Engineer: What is the target, and where does the binder sit?

Analyst: It is an Hpt domain-containing protein from Caulobacterales. The site is a mostly helical surface mixing nonpolar and charged side chains. All structures and effects described here are model predictions, untested by experiment.

Engineer: The target sequence is: MRLRMGGGRLGAIDPAAIAKAEAALKSLSGNFTQWLNDEIAKLETARAAIRDAGQTAETMESLYLRAHDLKGLGATYGFPLITRIAGLLCRHIDDKAKRLDVPMGLIDAHIDAIKTAARDDIKTDDQPAGQVMLQALEARAA

The starting 64-residue minibinder is: PSPADRAAITERLLAIAQVVEDAEAFGFTEQETTDKIRDVAIKYGRKFNRTDDEDRRERARTGQ

Modelled complex:
């Protein structure tokens, strides 16, 4: 059986189905830490490939795809701040021609910020540490 | 959050609820259920990204 917004009728979203989904996500909170770290490791691997082979079409596409996945997963795994930082990185490197010339220092700053957020449990952009981090990244991009 | 953001959040939750229901109905192992929920998270994260990318490009063109 498939669940939908409105549960087949407007205002008839099945609260039990939503509660069941939320309970499943809660029970997986330990898995979220592992899954987030797995995605960050893939991002680190993409950075290492850039250091080994340079900023090429292939290495920058791999970096983009990993940042893009973190943008889609950060909030789900409990780190909306990581979604936001990954989104900023994606915007810097989404143009296939211009990505080859993005300063490596800017790329490093965003990846290091993602790692710091995960390491130090900085989850949201409304925390002081999250705000400082985002301001630093914005200043670096100026 | 925007109406599109609320819809995406709900769609993701409903897809996860469907995995839980299927696990009960078809007797998936705990590991199978966990793997399927991870797959849903990845799939809907990518789907949300495409919609968000389109919205951001539209706002940039219109000065929003």
């Amino acid at each position: 059986m498939r669940l939908r917004m409105g549960g087949g009728r407007l205002g008839a979203i099945d609260p039990a189905a939503i509660a069941k989904a939320e309970a499943a996500l809660k029970s997986l909170s330990g898995n979220f830490t592992q899954w987030l770290n797995d995605e960050i490791a893939k991002l680190e691997t993409a950075r290492a490939a850039i250091r080994d082979a340079g900023q090429t079409a292939e290495t920058m596409e791999s970096l983009y795809l990993r940042a893009h996945d973190l943008k889609g997963l950060g909030a789900t795994y409990g780190f909306p701040l990581i979604t936001r930082i990954a989104g900023l990185l994606c915007r810097h490197i989404d143009d296939k021609a211009k990505r080859l010339d993005v300063p490596m220092g800017l790329i490093d700053a965003h990846i290091d910020a993602i790692k710091t957020a995960a390491r130090d449990d900085i989850k949201t952009d409304d925390q002081p540490a999250g705000q400082v981090m985002l301001q630093a990244l914005e200043a670096r991009a100026a | 959050p925007s109406p599109a953001d609320r819809a995406a959040i709900t769609e993701r939750l409903l897809a996860i609820a469907q995995v839980v229901e299927d696990a009960e109905a078809f007797g998936f192992t705990e590991q199978e259920t966990t793997d399927k929920i991870r797959d849903v998270a990845i799939k809907y994260g990518r789907k949300f990204n495409r919609t968000d990318d389109e919205d951001r490009r539209e706002r940039a063109r219109t000065g929003q």

Each mutant is compared with the parent sequence, the best design so far. What does Ala7Leu do in the binder's first helix?

Analyst: Ala7 has no steady target contact, and the mutant ranks level with the parent. Leucine finds no partner either.

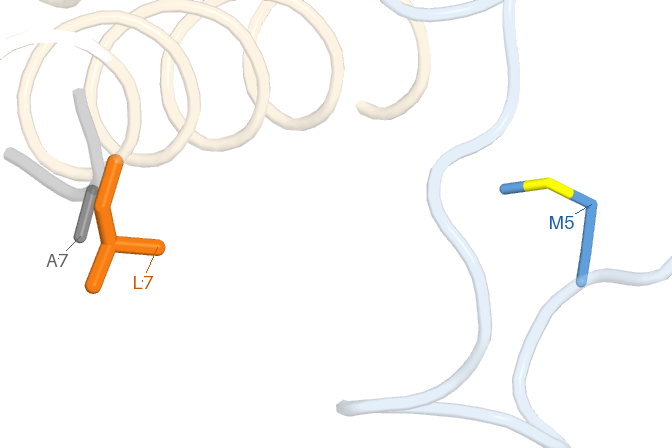
Ala7Leu is shown near target Met5, with the old side chain gray, the new one orange and the target blue. Only one of the repeated predictions is pictured each time, with dashes for its possible hydrogen bonds; the text follows the consensus of the predictions, so the two can differ.

Engineer: And Glu21Asp, further along that helix?

Analyst: Glu21 grazes target Leu3 and Lys20. Predicted stability is essentially unchanged. Asp21 forms a salt bridge with Lys20 while binder Glu24 loses its own, probably an even trade.

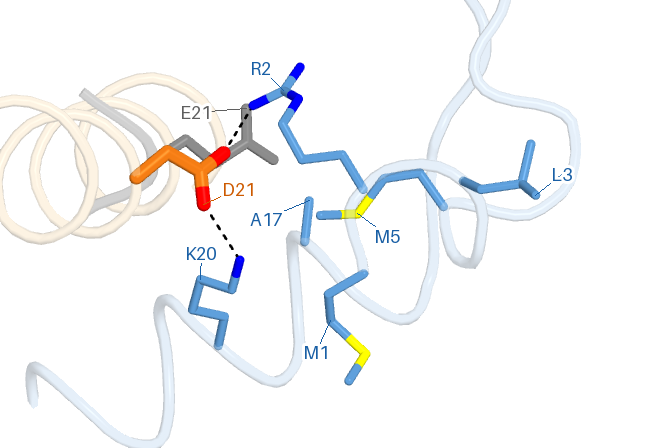
Glu21Asp is shown with target Leu3, Ala17 and Lys20.

Engineer: What about Arg38Ile in the second helix?

Analyst: Arg38 lies against target Trp35 and forms salt bridges with target Asp38 and Glu39. The change is predicted to destabilize the complex greatly. No reliable binding arrangement emerges, plausibly because isoleucine lacks the reach and charge this acidic patch suits.

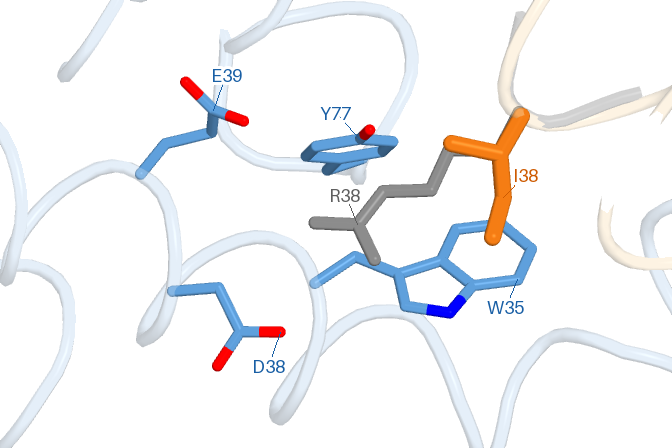
Arg38Ile is shown with target Trp35, Asp38 and Glu39.

Engineer: And Asn49Asp, on the same helix?

Analyst: Asn49 hydrogen-bonds to the backbone and side chain of target His68, and rests against it and target Lys71. The mutant is far inferior by the score and cannot be placed confidently. Burying a negative charge here may be costly.

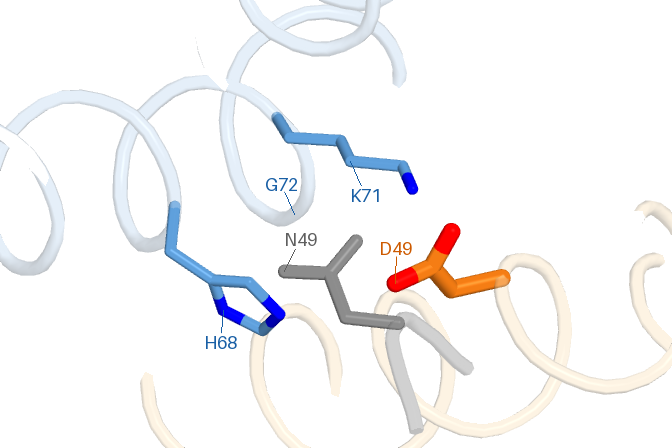
Asn49Asp is shown with target His68, Lys71 and Gly72.

Engineer: How does Asn49Tyr compare?

Analyst: Replacing the same His68 and Lys71 contacts, it roughly ties with the parent. Tyr49 makes a backbone hydrogen bond with target His68 and touches target Gly72. Binder Thr51 meets target Tyr64, but binder Asp53 loses its bond to His68, so gains and losses may cancel.

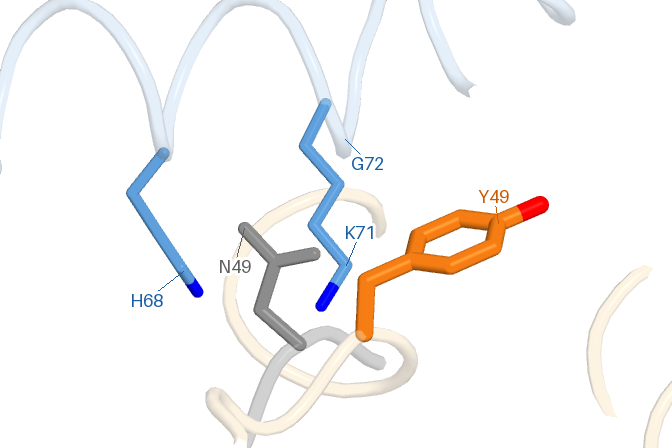
Asn49Tyr is shown with target His68, Lys71 and Gly72.

Engineer: And Asn49Ala?

Analyst: This removes the amide that bonds to target His68. The mutant is superior by the score and becomes the parent sequence. Ala49 still touches target His68 and Lys71, and binder Asp52 now packs against Lys71. Perhaps a methyl group fits closely without the cost of stripping water from a polar group.

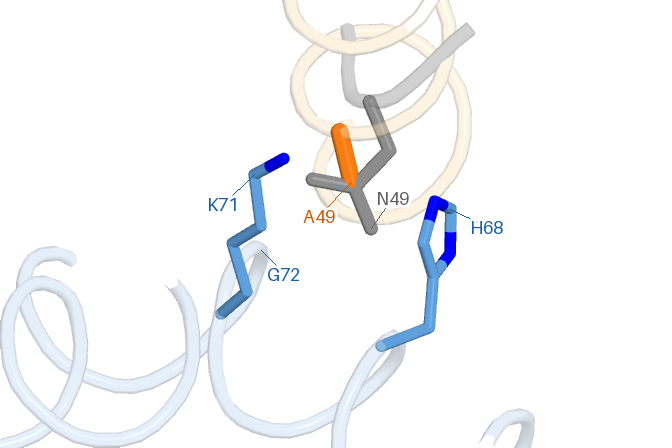
Asn49Ala is shown with target His68, Lys71 and Gly72.

Engineer: What does Glu21Asp do in this parent?

Analyst: Here Glu21 brushes target Met1 and Lys20. The ranking hardly moves. Again, Asp21 gains the Lys20 salt bridge at the expense of binder Glu24.

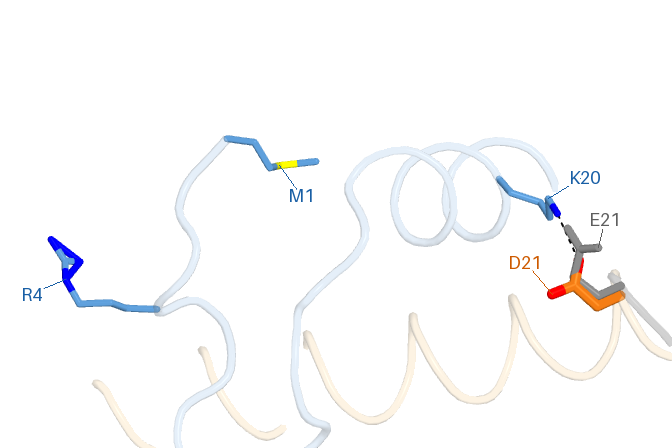
Glu21Asp is shown with target Met1, Arg4 and Lys20.

Engineer: What about Val20Ile + Arg57Met?

Analyst: Val20 leans on target Lys20, while Arg57, in the second helix, has no lasting contact. The pair is neutral by the score. Ile20 keeps the same partner, and Met57 gains none.

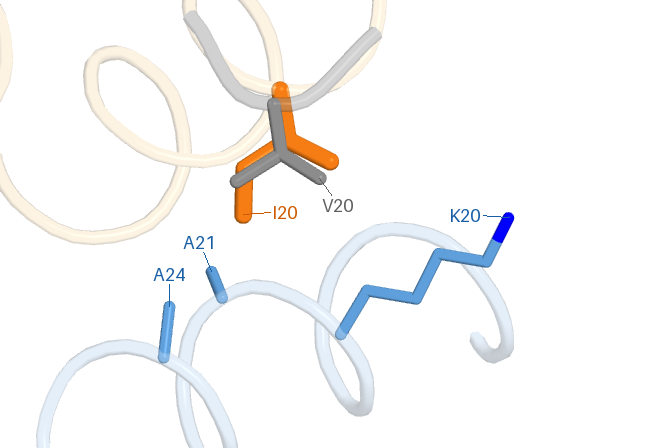
Val20Ile is shown with target Lys20, Ala21 and Ala24.

Engineer: And Arg12Phe + Ile16Val, in the first helix?

Analyst: Arg12 hydrogen-bonds to target Thr76, and Ile16 touches target Ala21 and Leu25. Together the changes are predicted to stabilize the complex, and both carry forward. Phe12 packs against Leu25 and Thr76, Val16 keeps isoleucine's partners, and binder Arg57 gains a salt bridge with target Asp94. The ring may cover nonpolar surface better, though neither change is isolated here.

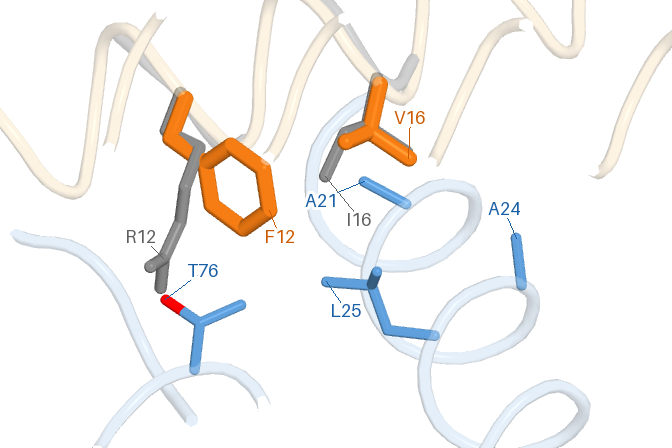
Arg12Phe + Ile16Val is shown with target Ala21, Leu25 and Thr76.

Engineer: What does Thr10Val do?

Analyst: Thr10 sits against Ile13 in a target loop. The mutant is comparable to the parent. Similarly shaped valine keeps that contact, suggesting the hydroxyl matters little.

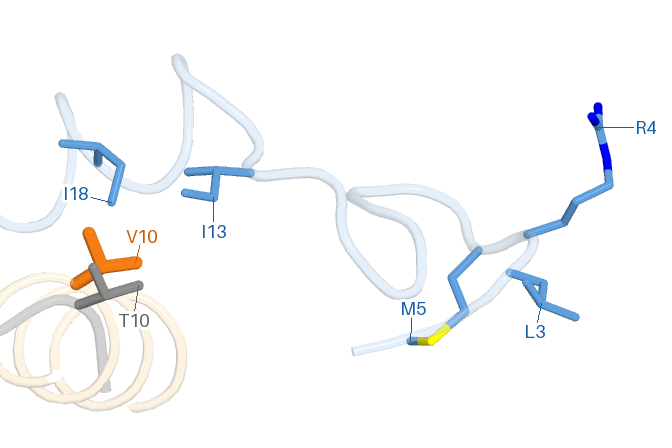
Thr10Val is shown with target Ile13 and Ile18.

Engineer: How about Glu24Tyr + Ala41Tyr, one on each helix?

Analyst: Glu24 pairs with target Lys20, and Ala41 skims target Leu73, Thr76 and Tyr77. Predicted stability stays about the same. Tyr24 has no steady partner, while Tyr41 reaches target Leu25, Phe32, Trp35 and Thr76. Contacts shift elsewhere, with binder Phe12 losing Thr76 and binder Ile42 losing Leu73, so losses may offset the new packing.

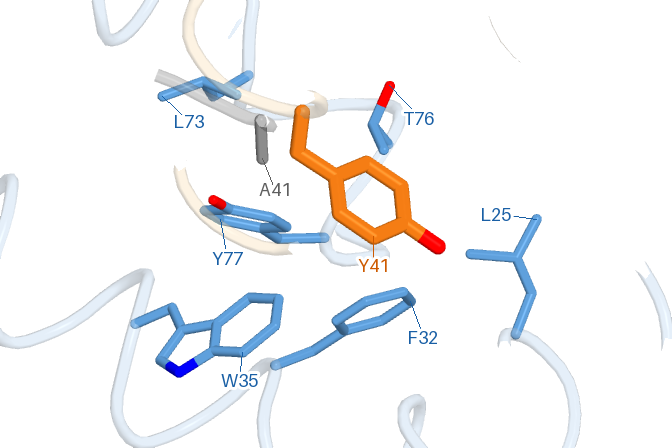
Ala41Tyr is shown with target Leu25, Phe32, Trp35 and Thr76.

Engineer: And Asp5Met, early in the first helix?

Analyst: Asp5 makes no steady target contact. By the score this mutant is superior, and it becomes the parent sequence. Met5 has no steady partner either, and some contacts disappear, including binder Ala49 with target Lys71 and binder Arg57 with target Asp94. The contacts do not explain the gain.

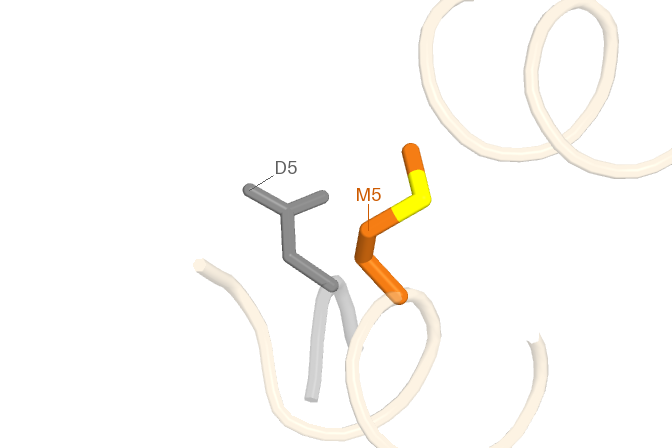
Asp5Met is shown with no target residue close enough to draw.

Engineer: What happens with Glu21Ala?

Analyst: In this parent, Glu21 packs against target Lys20 and forms a salt bridge with it. The change makes no appreciable difference. Both Ala21 and binder Glu24 are left without that bridge, suggesting these charge pairs contribute little.

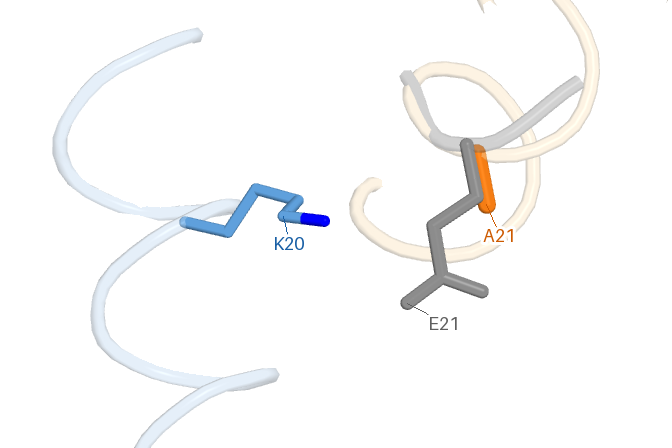
Glu21Ala is shown with target Lys20.

Engineer: And Ala49Leu + Arg56Ala?

Analyst: Ala49 touches target His68, and Arg56 lies against target Arg91 despite their like charges. The pair is predicted to destabilize the complex severely. Leu49 contacts target His68, Lys71 and Gly72, Ala56 has no partner, and binder Asp52 loses its packing and salt bridge with Lys71. Leucine may displace that pairing, but tyrosine is tolerated in place of Asn49, so size alone is a doubtful explanation, and losing Arg56 may contribute.

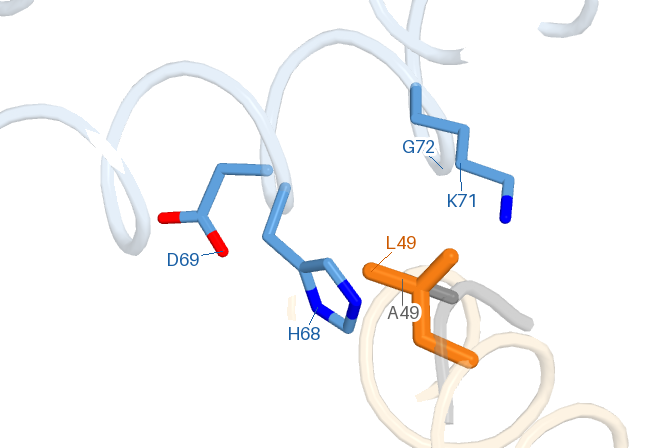
Ala49Leu is shown with target His68, Lys71 and Gly72.

Engineer: What about Thr10Ile + Ala23Gly?

Analyst: Thr10 touches target Ile13, while Ala23, also in the first helix, has no steady contact. The mutant ranks alongside the parent. Ile10 keeps the loop contact, and Gly23 adds none.

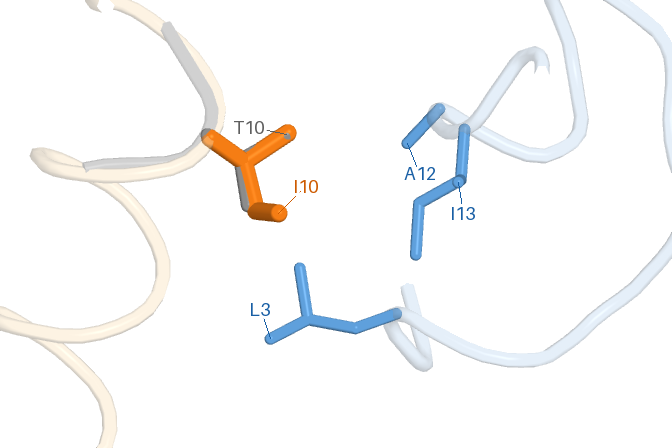
Thr10Ile is shown with target Leu3, Ala12 and Ile13.

Engineer: And Ala41Phe + Ala49Gln?

Analyst: Ala41 lightly touches target Leu73, Thr76 and Tyr77, and Ala49 meets target His68. This mutant is far inferior by the score. Phe41 packs among target Leu25, Phe32, Trp35, Thr76 and Tyr77, and Gln49 hydrogen-bonds to His68. However, binder Phe12, Arg46 and Asp52 lose packing against target Thr76, Asp69 and Lys71, respectively. The new side chains may disturb their neighbors' fit, though neither can be blamed alone.

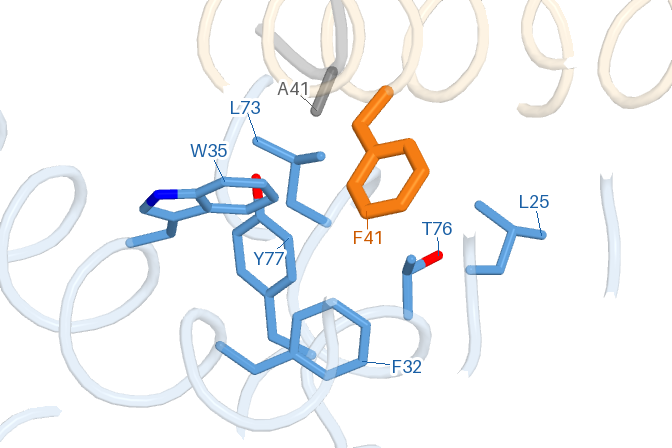
Ala41Phe is shown with target Leu25, Phe32, Trp35, Thr76 and Tyr77.

Engineer: How does Arg38Phe + Phe48Ser fare?

Analyst: Arg38 rests on target Trp35 and pairs with target Asp38, while Phe48 grazes target Gly72 and Thr76. The changes are predicted to destabilize the complex. Phe38 keeps the Trp35 contact without the salt bridge, and Ser48 has no steady partner. Lost charge would fit the Arg38Ile result, although Phe48Ser may share responsibility.

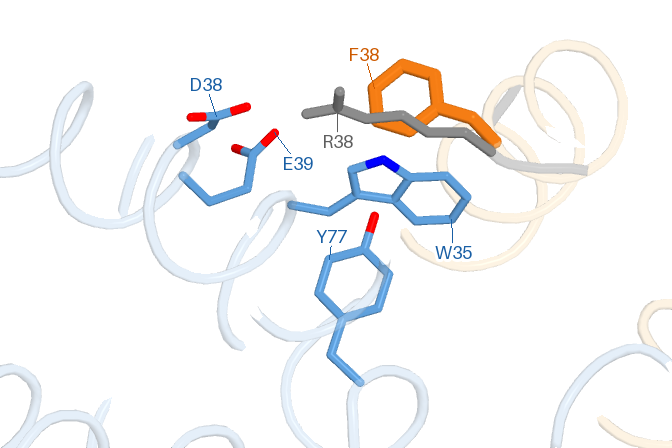
Arg38Phe is shown with target Trp35, Asp38 and Glu39.

Engineer: And Phe12Val?

Analyst: Phe12 spans target Leu25 and Thr76. The mutant is inferior by the score. Val12 only just reaches Thr76, and binder Thr10 loses target Ile13, although binder Met5 gains target Ala75, Pro80 and Thr83. Valine is probably too short to replace the ring.

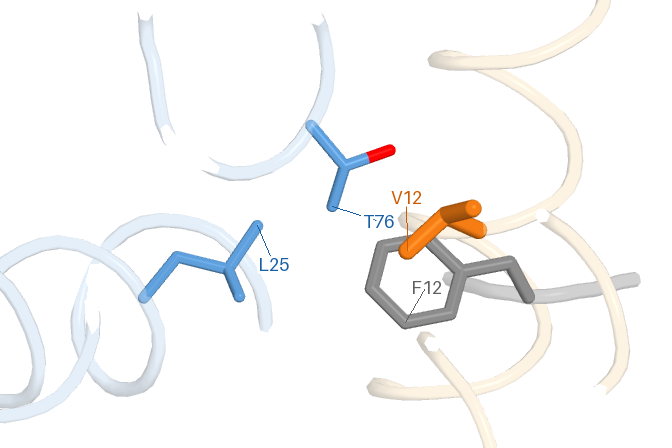
Phe12Val is shown with target Leu25 and Thr76.

Engineer: Which design is best overall?

Analyst: The one carrying Asp5Met + Arg12Phe + Ile16Val + Asn49Ala. It is far superior to the start by the score, with a confidently predicted interface. Its sequence is: PSPAMRAAITEFLLAVAQVVEDAEAFGFTEQETTDKIRDVAIKYGRKFARTDDEDRRERARTGQ

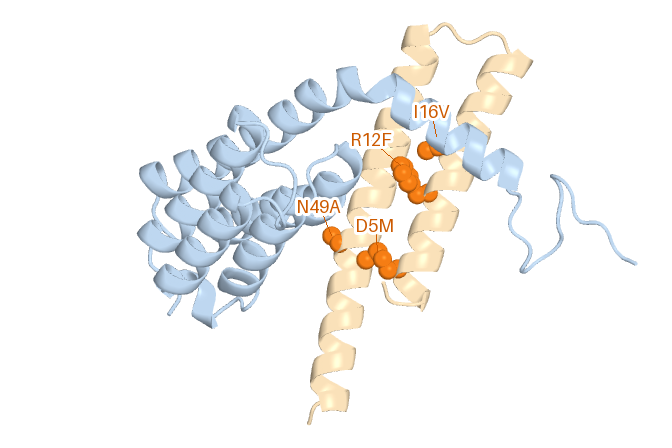
The final complex is shown with the target pale blue, the binder pale orange and the side chains that differ from the start as orange spheres.

Engineer: What does this target want from a binder?

Analyst: On the first helix, the predictions favor a nonpolar face. Binder Phe12 covers target Leu25 and Thr76, while binder Leu13, Leu14 and Val16 meet the patch formed by target Ile18, Ala21 and Leu25. Methionine is favored at binder position 5, for unclear reasons.

On the second helix, they favor a long, positive side chain at 38, against target Trp35 and Asp38, and a small, uncharged one at 49, against target His68. The modelled interface also pairs binder Arg46 with target Asp69, and binder Asp52 and Asp53 with target Lys71, though no mutant changes those positions.

They argue against aspartate at 49, valine at 12 and nonpolar replacements for Arg38. Leucine and glutamine at 49 are suspect, but appear only in paired changes. Aromatic rings at 41, likewise seen only in pairs, add contacts with no predicted gain, and changes around target Lys20 make little difference.